The target is a DUF732 domain-containing protein from Cryobacterium, possibly a single domain of it.

Target sequence: MLDKQTKTMVNLYSQVVCTNLAERPDLDLNDAVEKVLATYATEGLSEESRIELAHRVLEQSAAKSCPDQSERVTADLTGE

Starting binder: SFSAAVHVLLLLKEMGADKYLTREQFREFAKEWKEKDNEKAAEIILKNFPERRDEIKEVLEEVKAQ

In silico complex, binder last:
Amino acid sequence: MLDKQTKTMVNLYSQVVCTNLAERPDLDLNDAVEKVLATYATEGLSEESRIELAHRVLEQSAAKSCPDQSERVTADLTGE
Amino acid sequence: SFSAAVHVLLLLKEMGADKYLTREQFREFAKEWKEKDNEKAAEIILKNFPERRDEIKEVLEEVKAQ
């Protein structure tokens, strides 16, 4: 289930993710994920699933459209 | 499913990536919510994308007319 949703989101948004990563080298991705969780409750998904979805979309978007950003994405999401 | 799309869009907004979203990307979201009729998702998106509110409303009306 999550795999299909991730693939769809990556196909739609990987270029947007990569453009933003290039424009914002100082952006802390883990902080953004936590802020979304704290600010916006989404029905139908557990907090764990929302974290996993965000991580997968960011990591797979970088791998697809900006591989040079993949190390940064992984480091940010796994905690410095 | 609609919750996943909403969550990803809000993540992009939190990252400051919303200015790179295209009209077509909002249309793809609107198609899914037409099928699911999730008015709460529409309210959340309109509230959180105020600079694109008119565009999003126009896209929603276009999808509903189909």

The structures and outcomes described here were computed, not measured, so they are plausible but untested predictions.

The first mutant was A5P, near the start of the binder's first helix, where alanine rested against the target's M9. Predicted affinity was higher, and this became the running best. Proline touched the same methionine, so the contacts did not explain the gain. Its rigid ring is often comfortable in the first turn of a helix and may have steadied this end.

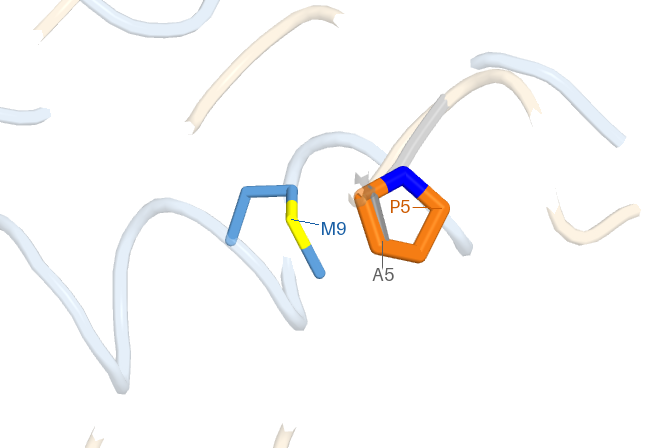
A5P beside the target's M9, with the old side chain in gray, the new one in orange and target residues in blue. Each close-up shows one of several predicted models, with close polar atoms joined by dashes; the text follows the consensus of the predictions, so the two can differ.

L21R+I44R changed a loop leucine that lay against the target's Y13 and V16, and an isoleucine in the third helix that touched the target's Y40. Predicted binding was greatly reduced, and the model could not place the binder with any certainty. Putting charged side chains into hydrophobic contacts was probably costly, though the pair did not show which edit mattered more.

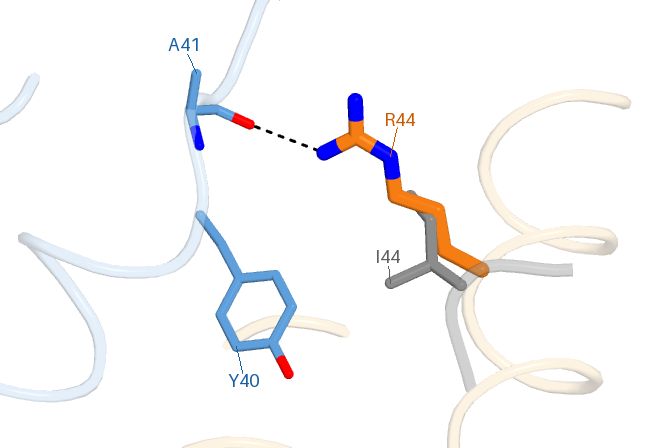
I44R with the target's Y40 and A41.

Next came Y20N, at a loop tyrosine that leaned on the target's V16, T19 and N20. Predicted binding was essentially unchanged, and the edit was not kept. Asparagine gave up the ring's packing but formed a hydrogen bond to the target's E23, so one kind of contact may have roughly paid for the other.

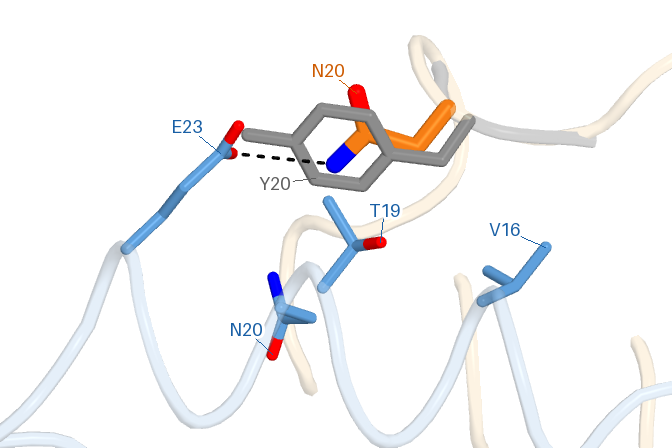
Y20N near the target's V16, T19, N20 and E23.

L10F+L11V altered neighbors in the first helix. L10 touched the target's Y40, while L11 reached in among its A32, V33, A54 and L58. The modelled interaction got weaker. F10 kept Y40 and added the target's V36, but V11 reached only V36. Elsewhere, the binder's L9 lost the target's Y13, and its M15 gained packing against the target's N20. Valine may have been too short for the hydrophobic pocket, although the larger ring next door could also have contributed.

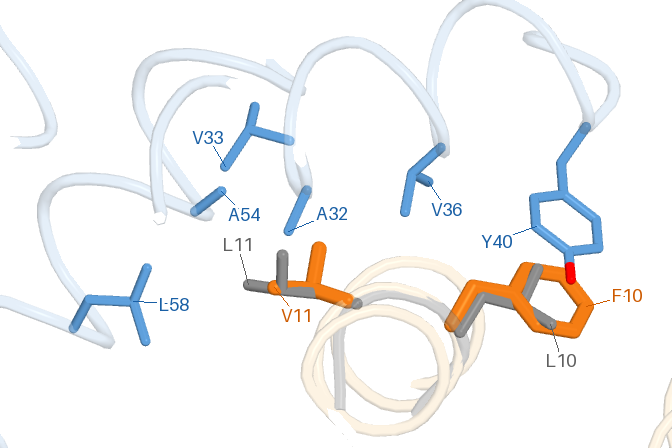
L10F+L11V among the target's A32, V33, V36, Y40, A54 and L58.

In S1R+M15P, the original serine only grazed the target's Q5. The methionine, at the end of the first helix, lay against the target's L27, L29 and L58, and its backbone hydrogen-bonded to the target's N20. By the model, this mutant was far less likely to bind, and no reliable arrangement emerged. Proline late in a helix could have distorted the backbone as well as removing a long hydrophobic side chain, but its effect was not separated from that of S1R.

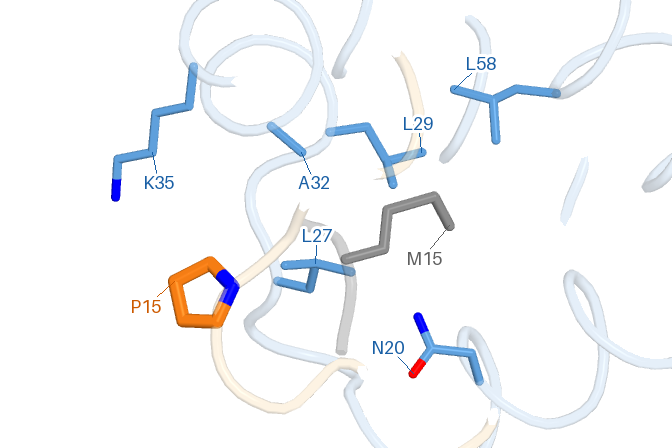
M15P laid onto the running best's pose, with the target's N20, L27, L29, A32, K35 and L58.

G16Q added a side chain in the loop after the first helix, where glycine had only faint contact with the target's N20 and R24. Predicted affinity stayed about level, and the running best kept its glycine. Glutamine hydrogen-bonded to R24, and the binder's L12 picked up the target's V16. A hydrogen bond at an interface's edge competes with water, which may be why it brought no clear benefit.

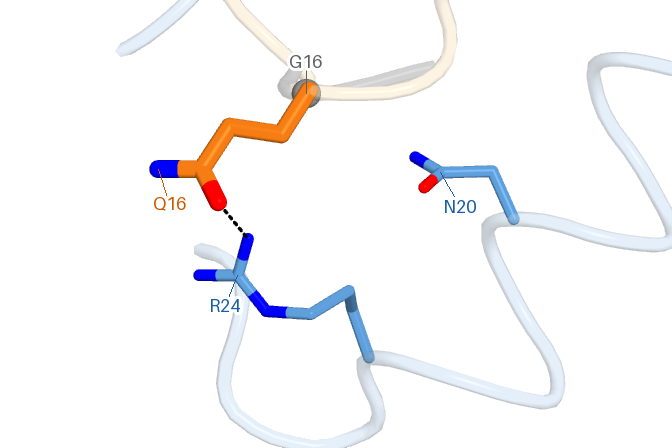
G16Q beside the target's N20 and R24.

L9I+M15V placed beta-branched residues in the first helix. L9 had rested on the target's Y13, and M15 on its cluster of L27, L29 and L58. The modelled interaction got much weaker. I9 made no lasting contact, and V15 retained only L27 from the cluster, although its backbone hydrogen-bonded to the target's N20 and R24. The binder's L11 also lost the target's A32. Both new residues suit helices less well than the old ones, and both lost packing, so they may have shared the blame.

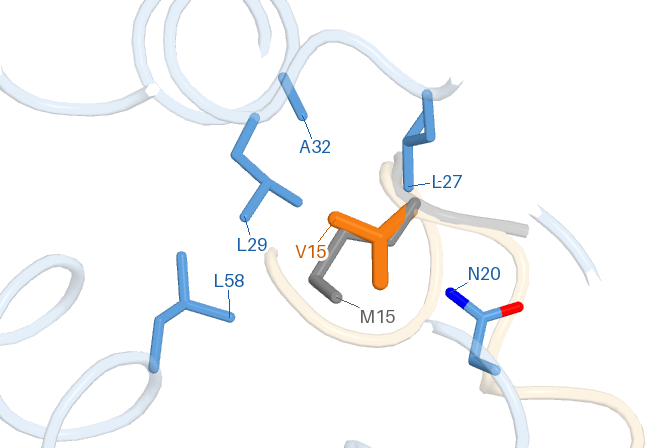
M15V with the target's N20, L27, L29, A32 and L58.

L11N changed only the leucine seated among the target's A32, V33, A54 and L58. Predicted affinity was far lower, and the model found no convincing way to dock the binder. Asparagine is close to leucine in shape, but these target side chains offered its amide no hydrogen-bonding partners. Together with the earlier valine mutant, this suggested that the pocket needs a hydrophobic residue with enough reach.

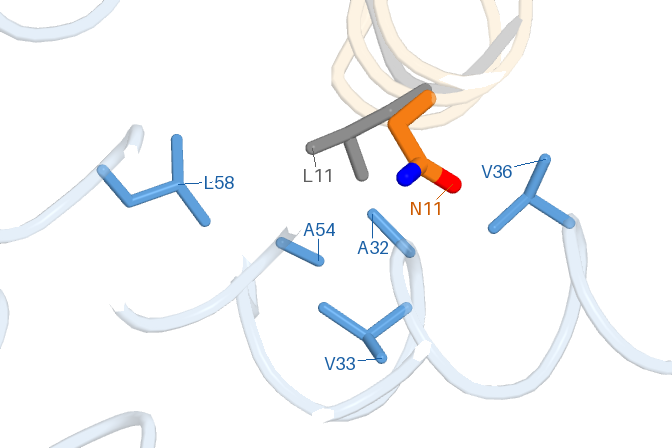
L11N superimposed on the running best's pose, among the target's A32, V33, V36, A54 and L58.

A4I+L9V edited the first helix where A4 met the target's Q5 and L9 met its Y13. Predicted binding was reduced. I4 kept Q5 and extended to the target's L53, while V9 scarcely reached Y13. The binder's F2 gained the target's Y40, but its S3 lost a hydrogen bond to the backbone of the target's E43. Poorer packing on Y13 was a plausible cost, though the extra bulk at position 4 may also have disturbed the N-terminus.

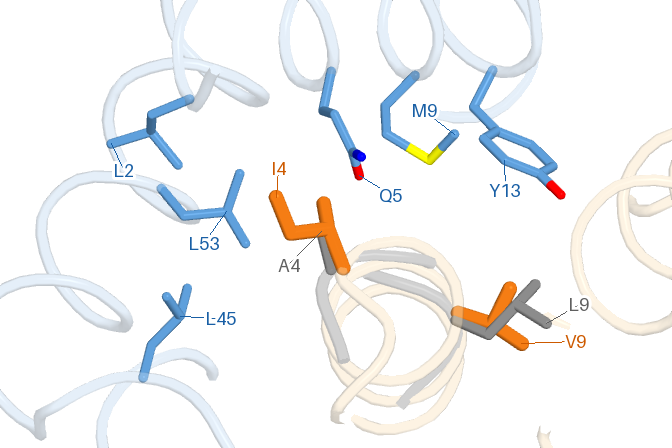
A4I+L9V with the target's L2, Q5, M9, Y13, L45 and L53.

H7A+Y20K combined a helix edit with a loop edit. H7 sat against the target's V36, R50 and L53 and hydrogen-bonded to the backbone of R50, while Y20 covered the target's V16, T19 and N20. The model made this mutant much less likely to bind. A7 merely brushed V36 and L53, whereas K20 touched T19 and formed a salt bridge with the target's E23. New contacts from the binder's L10, M15 and Q25 did not compensate. Since losing the Y20 ring had been tolerated before, the space left at position 7 was the likelier cause, though lysine was not tested alone.

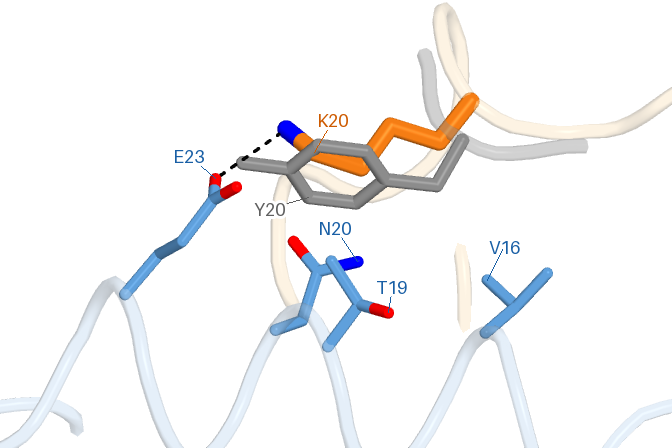
Y20K near the target's V16, T19, N20 and E23.

E14D shortened a glutamate in the first helix that ran along the target's A32, K35 and V36. There was little change in predicted binding, so the edit was left behind. Aspartate lost A32, kept K35 and V36, and hydrogen-bonded to the backbone of V36, apparently an even trade.

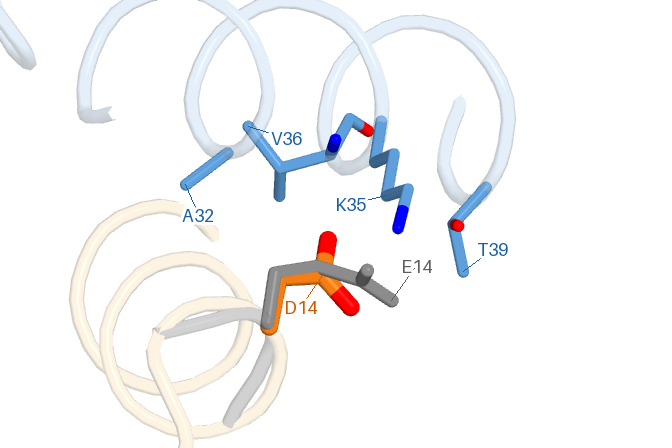
E14D alongside the target's A32, K35, V36 and T39.

H7F+E35R replaced the histidine lying against the target's V36, R50 and L53, along with a glutamate in the second helix that had no consistent target contact. Predicted binding improved, and both edits joined A5P in the running best. F7 gave up the hydrogen bond and nestled against the target's V36, L37, R50 and A54, while the binder's L11 lost the target's A32. R35 stayed off the interface. A larger, nonpolar ring probably suited this mostly hydrophobic site, but an indirect contribution from R35 could not be excluded.

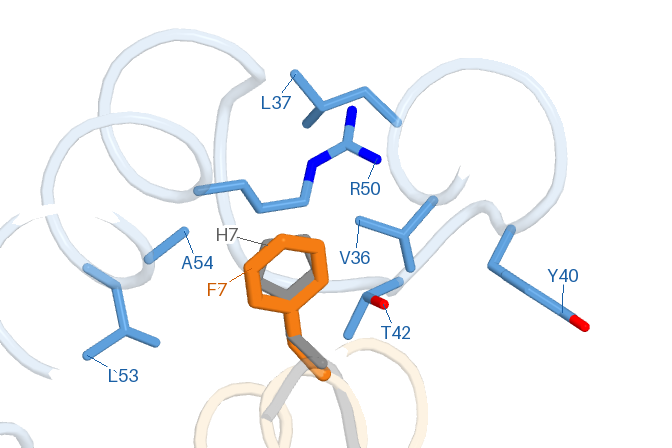
H7F among the target's V36, L37, Y40, T42, R50, L53 and A54.

M15R returned to the methionine, which now touched the target's L27 and L58 and still hydrogen-bonded through its backbone to the target's N20. Predicted affinity fell sharply, leaving no trustworthy bound structure. Arginine has plenty of length, but its charged tip was probably unwelcome among leucines. All the mutants at this position were consistent with a need for a long, nonpolar side chain.

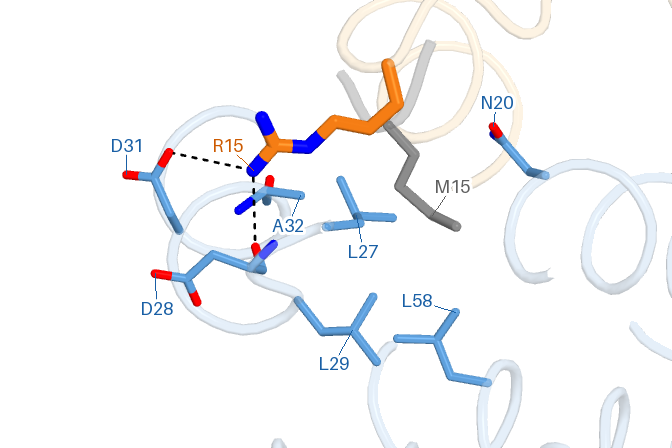
M15R with the target's N20, L27, D28, L29, D31, A32 and L58.

A17G removed a methyl group that rested on the target's N20 from the binder's loop. This mutant was less likely to bind, by the model. Contacts were actually added: the glycine backbone hydrogen-bonded to N20, the binder's L12 reached the target's V16, and its M15 gained packing on N20 and a backbone hydrogen bond to the target's R24. These did not explain the loss, but glycine may have made the loop too flexible.

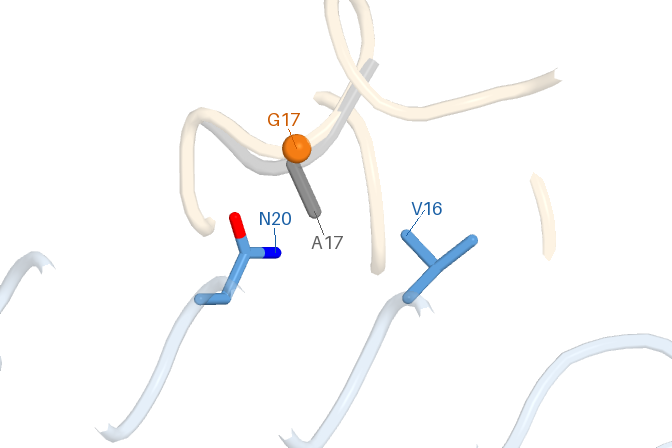
A17G beside the target's V16 and N20.

Y20F took the hydroxyl off the loop tyrosine, which by then lay against the target's T19, N20 and E23. Predicted affinity was lower. Phenylalanine kept those neighbors and added the target's V16, so lost packing was no explanation. Given that asparagine had been tolerated, this position may prefer a polar group near E23.

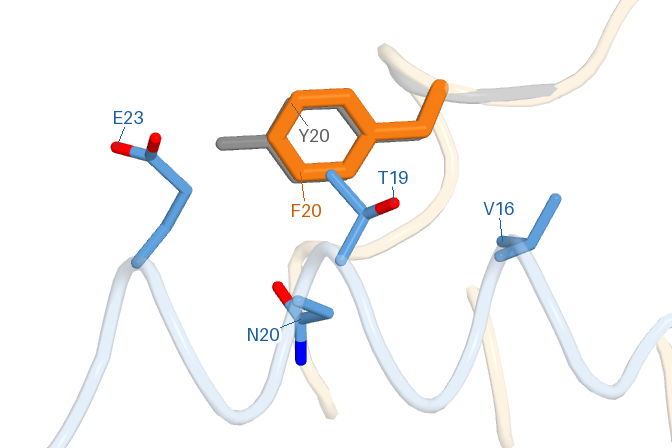
Y20F near the target's V16, T19, N20 and E23.

V8M lengthened a valine in the first helix that was surrounded by the target's M9, Y13, L53 and V57. The modelled interaction weakened. Methionine kept all but L53. Nearby, the binder's L11 exchanged the target's L58 for A32, and its Y20 regained the target's V16. The longer side chain may have crowded a site that valine already filled, nudging the helix out of position.

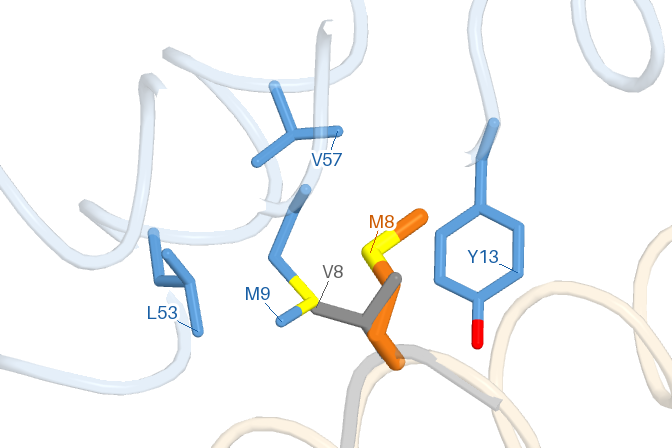
V8M among the target's M9, Y13, L53 and V57.

F7A removed the ring that sat against the target's V36, L37, R50 and A54. The reduction in predicted binding was large. Alanine made only glancing contact with the target's V36 and L53, just as in H7A+Y20K. With no accompanying edit this time, the result was good evidence that the site needs a bulky side chain to fill it.

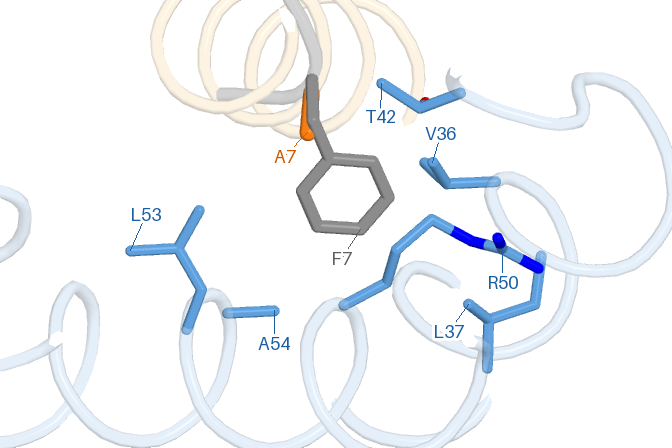
F7A with the target's V36, L37, T42, R50, L53 and A54.

E14D+Q25D changed the glutamate touching the target's A32 and K35, and a glutamine in the second helix that lay on the target's Y13 and hydrogen-bonded to the backbone of its L12. Predicted affinity came out lower. D14 touched the target's V36 and hydrogen-bonded to its backbone, while D25 kept Y13 but lost the bond to L12. The binder's S3 also let go of the target's E43 and L45. E14D alone had been neutral on an earlier running best, so suspicion fell on Q25D, whose carboxylate cannot donate a hydrogen bond as glutamine's amide can.

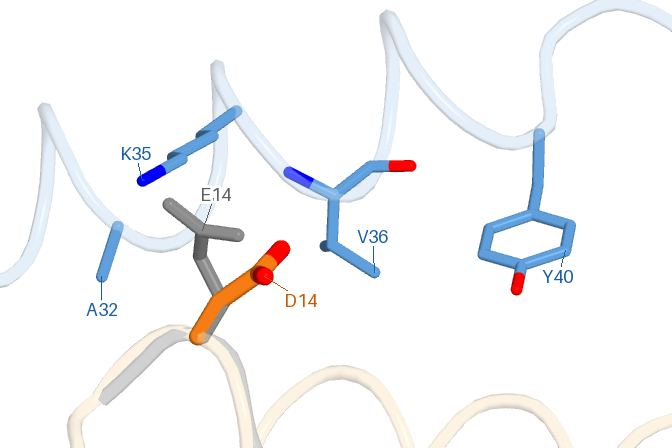
E14D alongside the target's A32, K35, V36 and Y40.

W33I replaced a tryptophan in the second helix that made no sustained contact with the target. The modelled interaction got stronger, and the edit was carried forward. Isoleucine did not engage the target either, but contacts shifted at the binder's N-terminus. F2 settled against the target's Y40 and G44 and formed a backbone-to-backbone hydrogen bond with its E43. Meanwhile the binder's S3 released the target's E43 and L45, and its V8 lost the target's L53. The benefit was presumably indirect, perhaps arising from a change in how the binder's own helices packed.

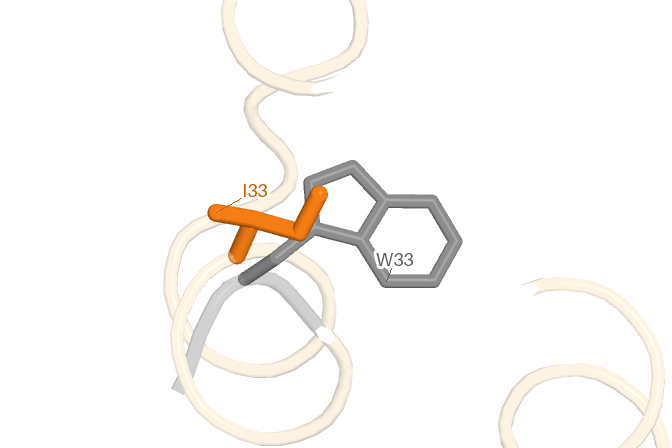
W33I, with no target residue near enough to be drawn.

The best design overall was A5P+H7F+W33I+E35R. Its predicted affinity was far higher than that of the starting binder, and its interface was modelled with confidence.

Final binder: SFSAPVFVLLLLKEMGADKYLTREQFREFAKEIKRKDNEKAAEIILKNFPERRDEIKEVLEEVKAQ

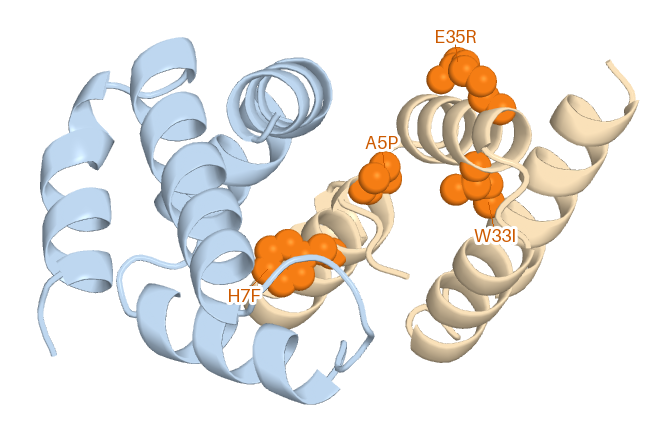
The final complex, with the target in pale blue, the binder in pale orange and the side chains that differ from the start as orange spheres.

Against this target, the predictions favor a binder whose first helix presents a closely fitted hydrophobic face. The clearest demands fall on binder positions 7, 11 and 15. Position 7 needs bulk, and the best design used phenylalanine against the target's V36, L37, Y40, R50, L53 and A54. Position 11 favors leucine in the pocket around the target's A32, V33, A54 and L58, and position 15 favors a long, nonpolar methionine against the target's L27, L29 and L58. Beside them, a compact valine suits position 8. Paired edits give more tentative support to leucines at positions 9 and 21 and glutamine at 25, all gathered around the target's Y13.

Around that core, the predictions favor proline at binder position 5, alanine over glycine at 17, and a side chain with a polar end at 20. Isoleucine at 33 suggests that residues away from the interface also deserve attention. The things to avoid are charged or polar replacements at 11 and 15, shrinking the large hydrophobic anchors, and lengthening the side chain at 8. New side-chain hydrogen bonds at the rim did not by themselves improve predicted binding, so a well-filled hydrophobic core comes first.